A phenylalanine stands on a helix at one side of the site we are looking at, its aromatic ring next to a stretch of β-strands that mixes charged, polar and greasy side chains. It belongs to ApaG from Flavobacteriales, annotated as a Co2+/Mg2+ efflux protein, and the binder is a 112-residue nanobody. Nothing here is measured: every structure and every effect on binding comes from a prediction model.

The target sequence is: MTTALNSGIIISVDSRYEEKFSNPIAKLYLFSYGIRIENKNEGAIQLISRYWKITDSNTHEREVKGEGVIGEKPIIKPGESYTYRSSCDFTTDMGKMSGYYVMKNLESGLNFNVEIPEFSLIVPYKLN

The starting nanobody is: EVQLVESGGGLVQAGGSLRLSCVASGIILRYRDLAWYRQPPGNERDWVATIVLDDTTYADSVKGRFTVSRDNAKNTLYLQMNSLEPEDTATYYCWDRNRDIWGQGTLVTVSS

Here is the predicted structure of the unmutated complex.
């Protein structure tokens, strides 16, 4: 699990290899990752959009941009948390993800970026 | 080349049902975060439903009436729409969230 604090927002990430959804023979490795976003600001924030940089161990990189997360633009009140889970596929048995969220401070109306801490996605048998 | 192609739209009376299909080429849908969106005439796209692994979530307006599923053998995402209402009239799109790829859409018209 990886945790970072930026702009009064705590982001925690856990990742998991999804063995039953993967097919190594076909070079298809699926991971899921859980995100917890805790608002330590005094005002409510809204998650507007996300940006991901996804790097495969063979150095191939790709980007994903999109509004919200899992079809939602959650509003997170002061002291509250929002949690969601999503997935990422690779053609090799390890890689990494990093990125940021664009958040909106609902008191000021101003947008700000919150960095997502880089995390690795490694099949368990590679960790030895 | 990755393509998503929706089908199954059409005209249906209120209270009726339709099943939409989204057939993929160039990707394997089993391994994707997928969603259905709809765009009512003259309005912005609205989120309908999402499937991540085997977990499904729905917009409040369709919960209990719509079901998203996928068939790995046919590489197809489905949206089963029951108890249709005139306000469900829209062009329905499937979306691969992992790669930000949209289909061309299929029109559903619900008459009262």
């Amino acid at each position: 699990m990886t945790t970072a604090l930026n702009s009064g927002i705590i982001i925690s990430v856990d990742s998991r290899y999804e063995e039953k959804f993967s097919n190594p023979i076909a070079k298809l490795y699926l991971f899921s990752y859980g995100i917890r976003i805790e608002n330590k600001n005094e005002g409510a924030i809204q998650l507007i959009s996300r940006y991901w940089k996804i790097t495969d161990s063979n150095t191939h990189e790709r980007e994903v941009k999109g509004e919200g997360v899992i079809g939602e633009k959650p509003i997170i009140k002061p002291g509250e948390s929002y949690t969601y889970r999503s997935s990422c596929d690779f053609t090799t048995d390890m890689g990494k993800m990093s990125g940021y969220y664009v958040m909106k401070n609902l008191e000021s109306g101003l947008n700000f970026n919150v960095e997502i801490p880089e995390f690795s996605l490694i099949v368990p048998y590679k960790l030895n | 080349e990755v393509q998503l192609v929706e089908s199954g739209g059409g005209l249906v009376q209120a209270g009726g049902s339709l099943r939409l299909s989204c057939v993929a080429s160039g990707i394997i849908l089993r391994y994707r975060d997928l969603a259905w969106y709809r765009q009512p005439p003259g309005n912005e796209r609205d989120w309908v439903a999402t499937i991540v692994l085997d977990d499904t979530t729905y917009a409040d307006s369709v919960k209990g009436r719509f079901t998203v599923s996928r068939d790995n053998a046919k590489n197809t995402l489905y949206l089963q729409m029951n108890s249709l209402e005139p306000e469900d009239t829209a062009t329905y799109y499937c979306w691969d969230r992992n790669r930000d790829i949209w289909g061309q859409g299929t029109l559903v018209t619900v008459s009262s």

Residues are numbered straight along each chain, without an antibody numbering scheme. That phenylalanine is the target's F21, and the nanobody's R30, Y31 and L53 gather around it. The nanobody's D33 and N98 hydrogen-bond to the strand carrying the target's S86 and S87, while its R32 and R99 form salt bridges with the target's D89. Its T50 and W47 rest on the target's loop at I70 and G71. At each step, a script makes one or more replacements in the best design so far.

Is predicted binding gained or reduced with I28L+Y31F+D33E? Reduced. In CDR1 of the starting design, Y31 leans on the target's F21 and L28, D33 hydrogen-bonds to the target's S86 and S87, and I28 has no lasting contact. The variant has no reliable modelled pose, so its new contacts cannot be read. The longer glutamate may overshoot the serines, but any of the replacements could be responsible.

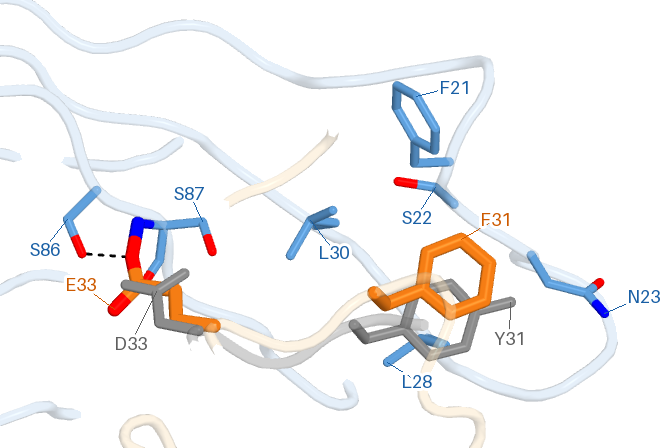
Y31F and D33E near the target's F21, L28, S86 and S87, with old side chains in gray, new ones in orange and target residues in blue. Dashes in these pictures mark polar contacts in a single prediction; the description keeps to bonds found in a majority of the models.

Does R32Q+T50S strengthen or weaken the modelled complex? It weakens it. Glutamine lacks the charge with which R32 in CDR1 pairs with the target's D89, and serine lacks the methyl group of T50 in CDR2, which sits against the target's I70. Either loss could matter, and the model no longer places the nanobody with confidence.

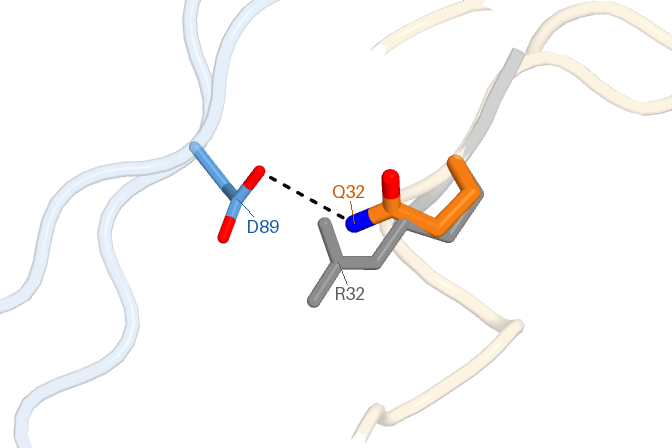
R32Q beside the target's D89.

Is Y31I+D33E tolerated without loss of predicted affinity? No, affinity drops. Position 31 trades the ring that meets the target's F21 and L28 for a branched aliphatic group, and the pose is again uncertain. D33E is common to this step and the first, which casts suspicion on lengthening the side chain that faces the target's serines, though it does not isolate the effect.

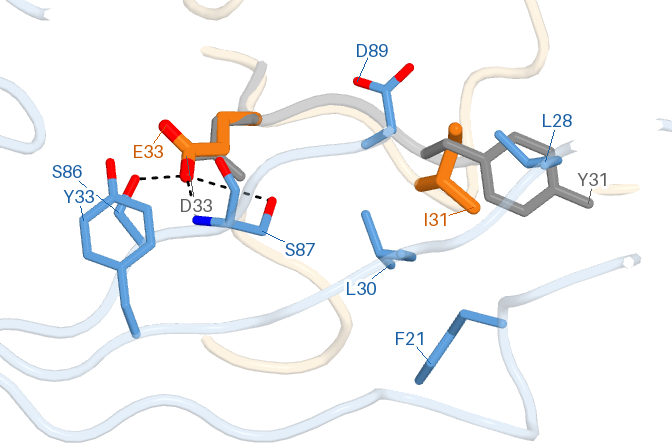
Y31I and D33E near the target's F21, L28, L30, S86 and S87.

How should R99N rank against the best design so far in predicted binding? Below it. R99, in CDR3, lies along the target's R62 and forms a salt bridge with the target's D89. Removing a positive charge from beside another might seem helpful, but the short, neutral asparagine leaves no dependable pose. The salt bridge and packing probably outweigh the repulsion.

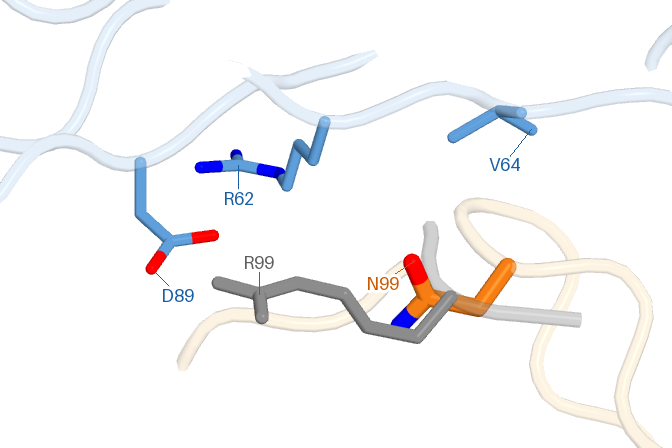
R99N near the target's R62, V64 and D89.

Is the D100L variant predicted to be a tighter or a looser binder? Looser. D100 in CDR3 only grazes the target's K65, and the leucine variant does not settle into a clear pose. So faint a contact explains little. A change in the loop's shape, or the loss of a weak attraction to the lysine, is only a guess.

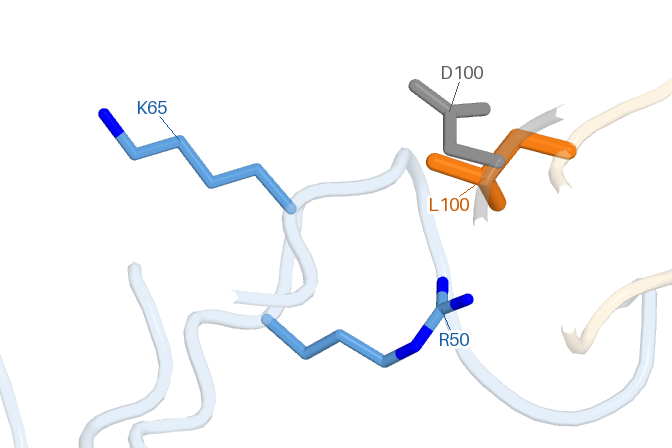
D100L near the target's R50 and K65.

Is binding gained or reduced with R99V? Reduced, the model says. Valine is short and greasy, with no way to replace the arginine's salt bridge to the target's D89, and the pose becomes unreliable. A polar and a nonpolar substitute now give the same result, suggesting that this position needs arginine's reach and charge. The starting design remains the best so far.

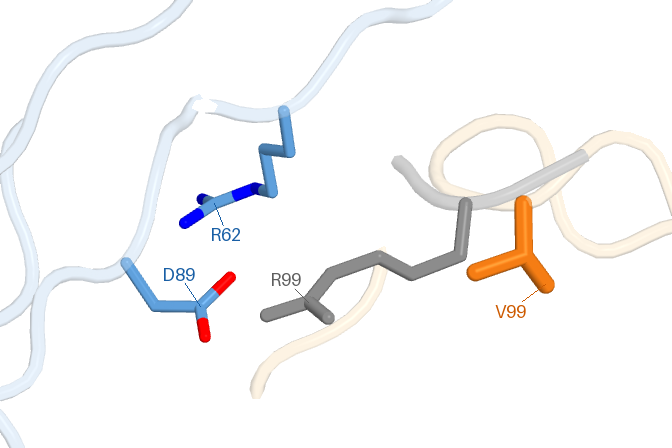
R99V near the target's R62 and D89.

Does Y31L strengthen or weaken the predicted complex? It strengthens it greatly. Where tyrosine touches the target's F21 and L28, leucine nestles against the target's L28 and L30. Its neighbours adjust too: the nanobody's I28 now reaches the target's L28, and its R30 moves a hydrogen bond from the backbone of the target's K20 to that of F21.

A smaller aliphatic side chain seems to let CDR1 seat better on this leucine patch. The earlier phenylalanine and isoleucine both came with D33E, so they make no clean comparison. Y31L is carried forward.

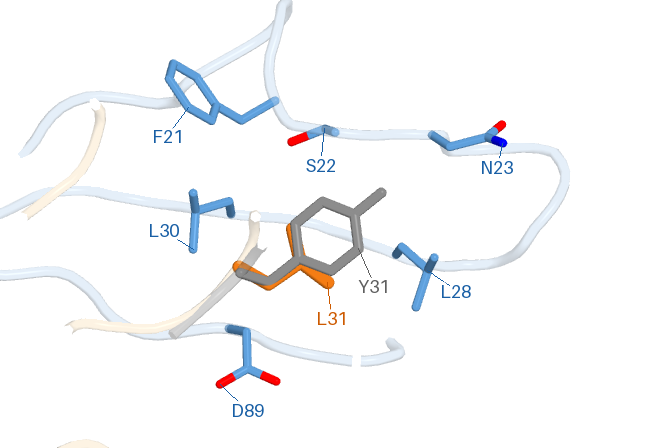
Y31L among the target's F21, L28 and L30.

Is L53V+R97E+R99K tolerated without loss of affinity? No, predicted affinity falls. In CDR2, V53 touches the target's E18 and F21 just as leucine does, and the nanobody's D54 gains contact with F21. In CDR3, R97 sits close to the like-charged R50 of the target; glutamate turns that into a salt bridge and engages the target's I70, while giving up a hydrogen bond to S86. K99, however, holds neither of arginine's contacts with the target's R62 and D89. A promising charge pair may be masked here by the replacements that accompany it.

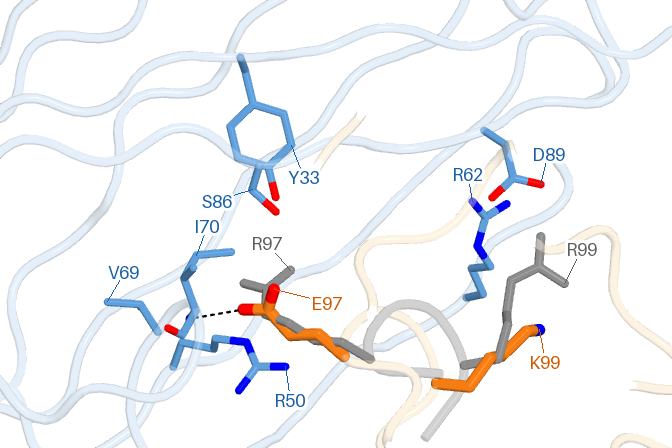
R97E and R99K near the target's R50, R62, I70, S86 and D89.

Where does D100Q rank against the best design so far? Far below it in predicted binding. In this background, the nanobody's D100 has no persistent contact with the target, yet the glutamine variant cannot be placed with confidence. The contacts offer no explanation for a loss this large.

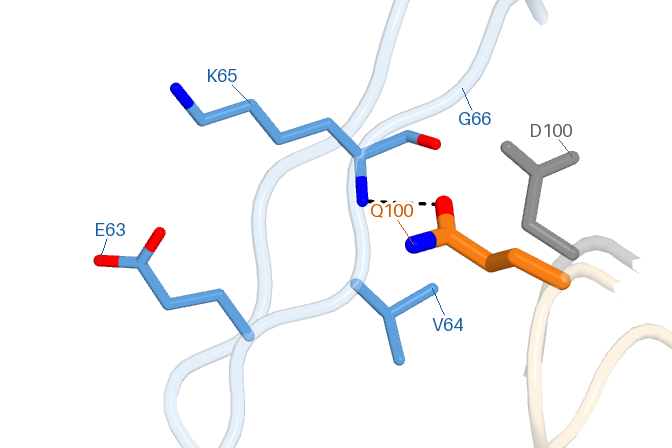
D100Q near the target's E63, V64 and K65.

Is D33Q+D54K expected to bind more tightly or more loosely? Much more loosely. The nanobody's D33 hydrogen-bonds to the target's S86 and S87, including the backbone of S87, whereas its D54 only brushes F21. No trustworthy pose emerges. Glutamine, like glutamate, is one carbon longer than aspartate and may not fit against the strand, although the charge reversal at 54 could also contribute.

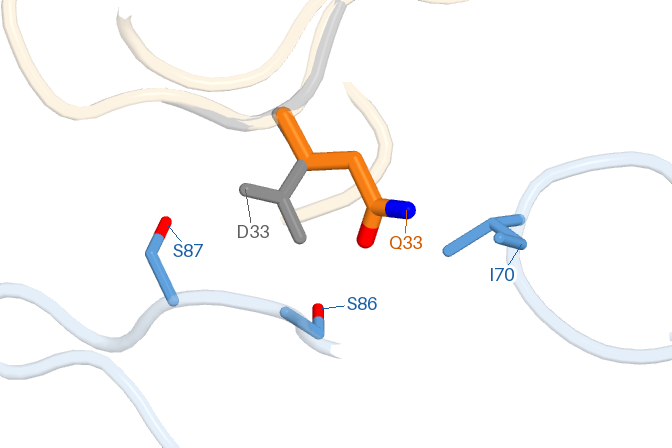
D33Q near the target's I70, S86 and S87, with the variant laid onto the earlier design's pose.

Is predicted binding gained or reduced with L53V alone? Reduced, by a wide margin. Valine still meets the target's E18 and F21, and the one visible loss is elsewhere, where the nanobody's R97 stops packing against the target's R50. A shorter side chain might shift how the nanobody sits, but the contacts do not account for the size of the drop.

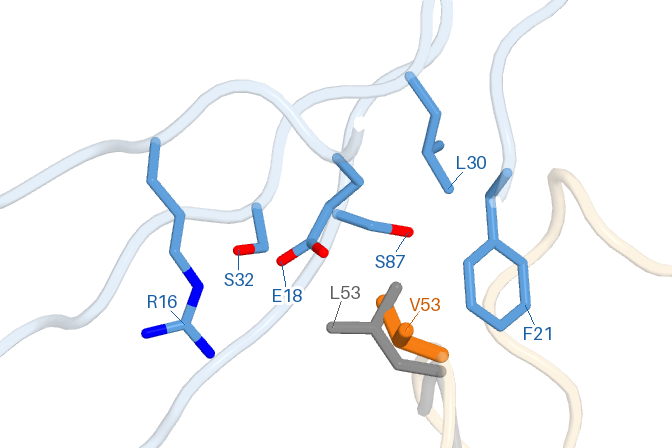
L53V near the target's E18, F21, L30 and S87.

Does R32H+R97D+D100Q strengthen or weaken the complex? In the prediction, it strengthens it. H32 gives up the salt bridge to the target's D89 and only skims D89 and S87, while the nanobody's L31 picks up contact with D89. D97 loses arginine's hydrogen bond to the target's S86, but forms a salt bridge with R50 and rests against I70. Q100 now lies on the target's V64.

Turning repulsion into attraction at the target's R50 is a plausible source of the gain, this time with the nanobody's R99 intact, but no replacement can claim it alone. Notice that D100Q, so costly by itself, fits within this combination. All three are carried forward.

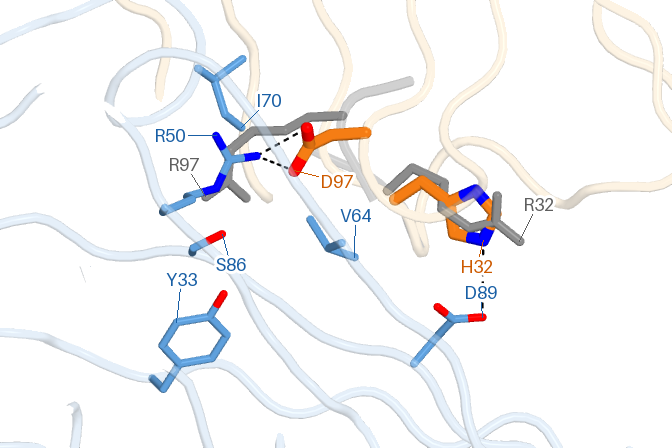
R97D and R32H near the target's R50, I70, S86 and D89.

Is L53V tolerated in this new background? Yes, with predicted affinity about unchanged. Valine again keeps the contacts with the target's E18 and F21, though the nanobody's Q100 slips off the target's V64. Perhaps the revised interface depends less on the exact fit at 53. With nothing gained, leucine stays.

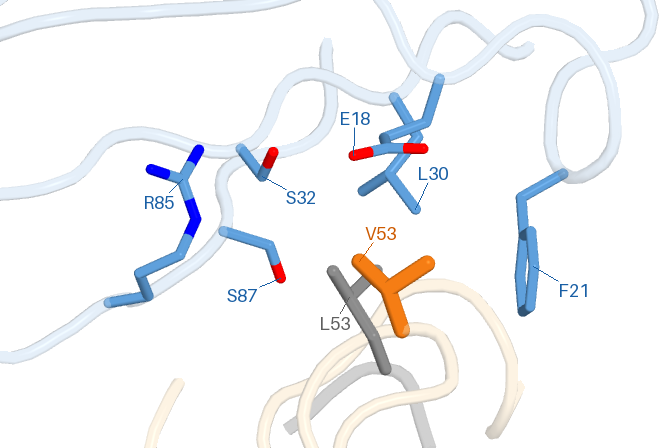
L53V near the target's E18, F21, R85 and S87.

How should D55E rank against the best design so far? Roughly level with it in predicted binding. Neither aspartate nor glutamate at this CDR2 position makes a lasting contact with the target. The charge is the same and the extra length finds no partner, so D55 is kept.

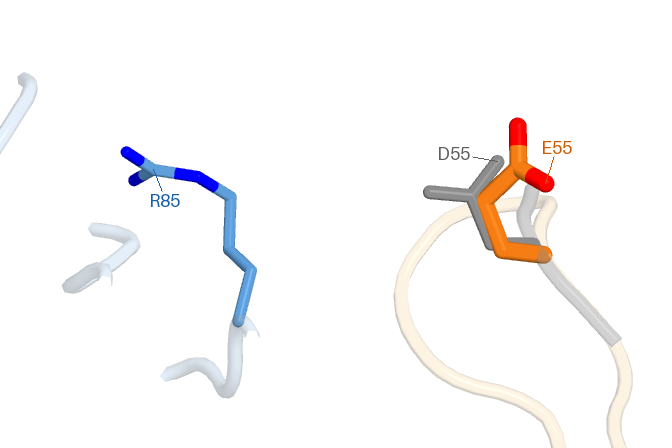
D55E and the target's R85.

Is the L53A variant a tighter or a looser binder in the model? Looser. Alanine still touches the target's E18 and F21, but contacts shift across the interface. The nanobody's I28, L31 and W47 lose their packing on the target's L28, D89 and G71 respectively, while its framework residue Y37 takes up contacts along the target's loop from I70 to E72. This suggests that side-chain bulk at 53 helps set how the whole nanobody sits, and that a methyl group is too little.

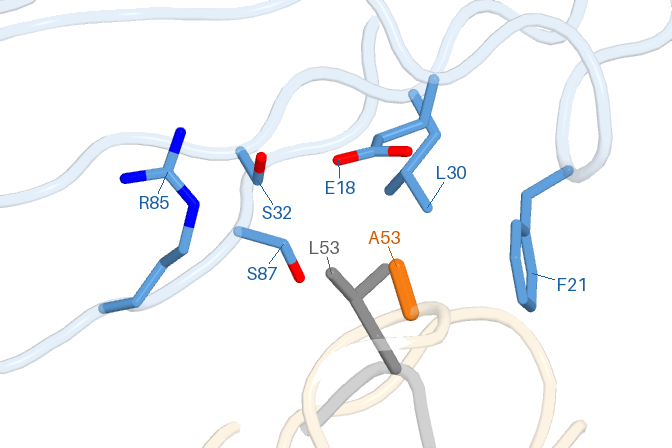
L53A near the target's E18, F21, L30 and S87.

Is predicted binding gained or reduced with L31M+D33N? Gained. Methionine keeps leucine's hold on the target's L28 and L30, adds Y29 and lets go of D89, so its flexible chain lies along the hydrophobic patch. Asparagine preserves the hydrogen bonds to the target's S86 and S87, and its packing moves from S87 to I70.

Asparagine is about the same size as aspartate, which suggests that position 33 needs the right length and hydrogen bonding more than a negative charge. The credit cannot be split between the two replacements, and both are carried forward.

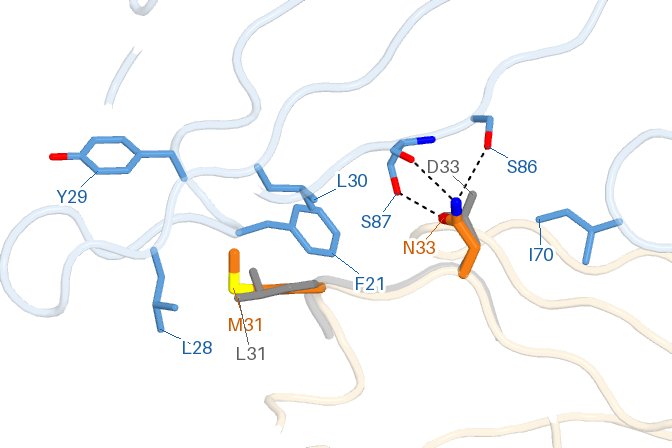
L31M and D33N near the target's L28, Y29, L30, I70, S86 and S87.

Does D97Y strengthen or weaken the modelled complex? It weakens it. The salt bridge to the target's R50 disappears, and tyrosine makes only glancing contact with R50, V64, I70 and G71. The nanobody's N33 also leaves the target's I70, while its W47 and Q100 lose hydrogen bonds to the backbone of the target's I70 and K65. The bulky, neutral ring probably both forfeits the charge pair and nudges its neighbours away, so D97 stays.

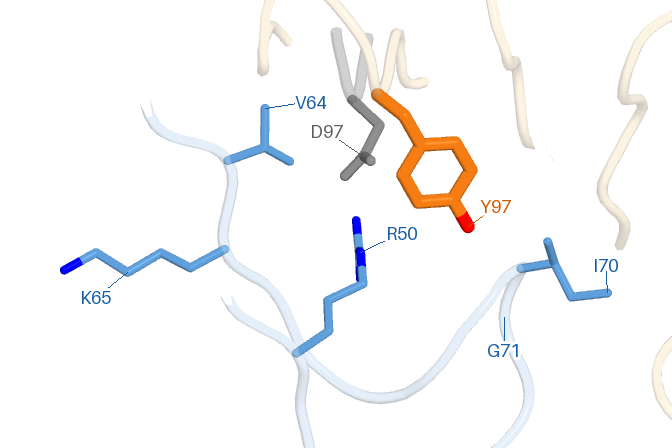
D97Y near the target's R50, V64, K65, I70 and G71.

The best design overall is therefore the one reached with L31M+D33N. It differs from the start by Y31M+R32H+D33N+R97D+D100Q, has a confidently modelled interface and is predicted to bind far better.

Its sequence is: EVQLVESGGGLVQAGGSLRLSCVASGIILRMHNLAWYRQPPGNERDWVATIVLDDTTYADSVKGRFTVSRDNAKNTLYLQMNSLEPEDTATYYCWDDNRQIWGQGTLVTVSS

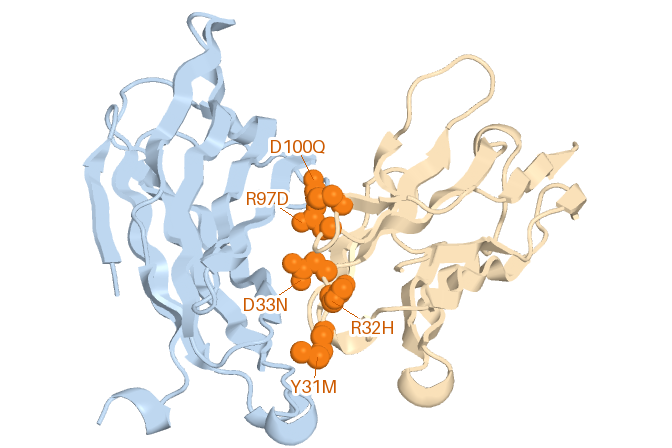
The final complex, with the target in pale blue, the nanobody in pale orange and the side chains that differ from the start as orange spheres.

So what does this target want from a binder? On its hydrophobic side, the predictions favor a leucine or methionine at nanobody position 31, lying on the target's L28 and L30, with the nanobody's R30 and L53 against F21. Leucine is the safest choice at 53, since valine's effect depends on the background and alanine costs predicted affinity. Facing the target's S86 and S87, they favor a short hydrogen-bonding residue at 33, aspartate or asparagine. Every variant with the longer glutamate or glutamine fares worse, though each carries other replacements too.

Among the charges, the predictions favor aspartate at nanobody position 97, opposite the target's R50, and arginine at 99, reaching the target's D89 despite the nearby R62. Avoid a bulky neutral ring at 97 and shorter substitutes at 99. The nanobody's W47 and T50 complete the interface on the target's I70 loop, while its R32 salt bridge can be spared in the final combination. Glutamine at 100 is favored only in company with H32 and D97, so judge any replacement there together with its neighbours.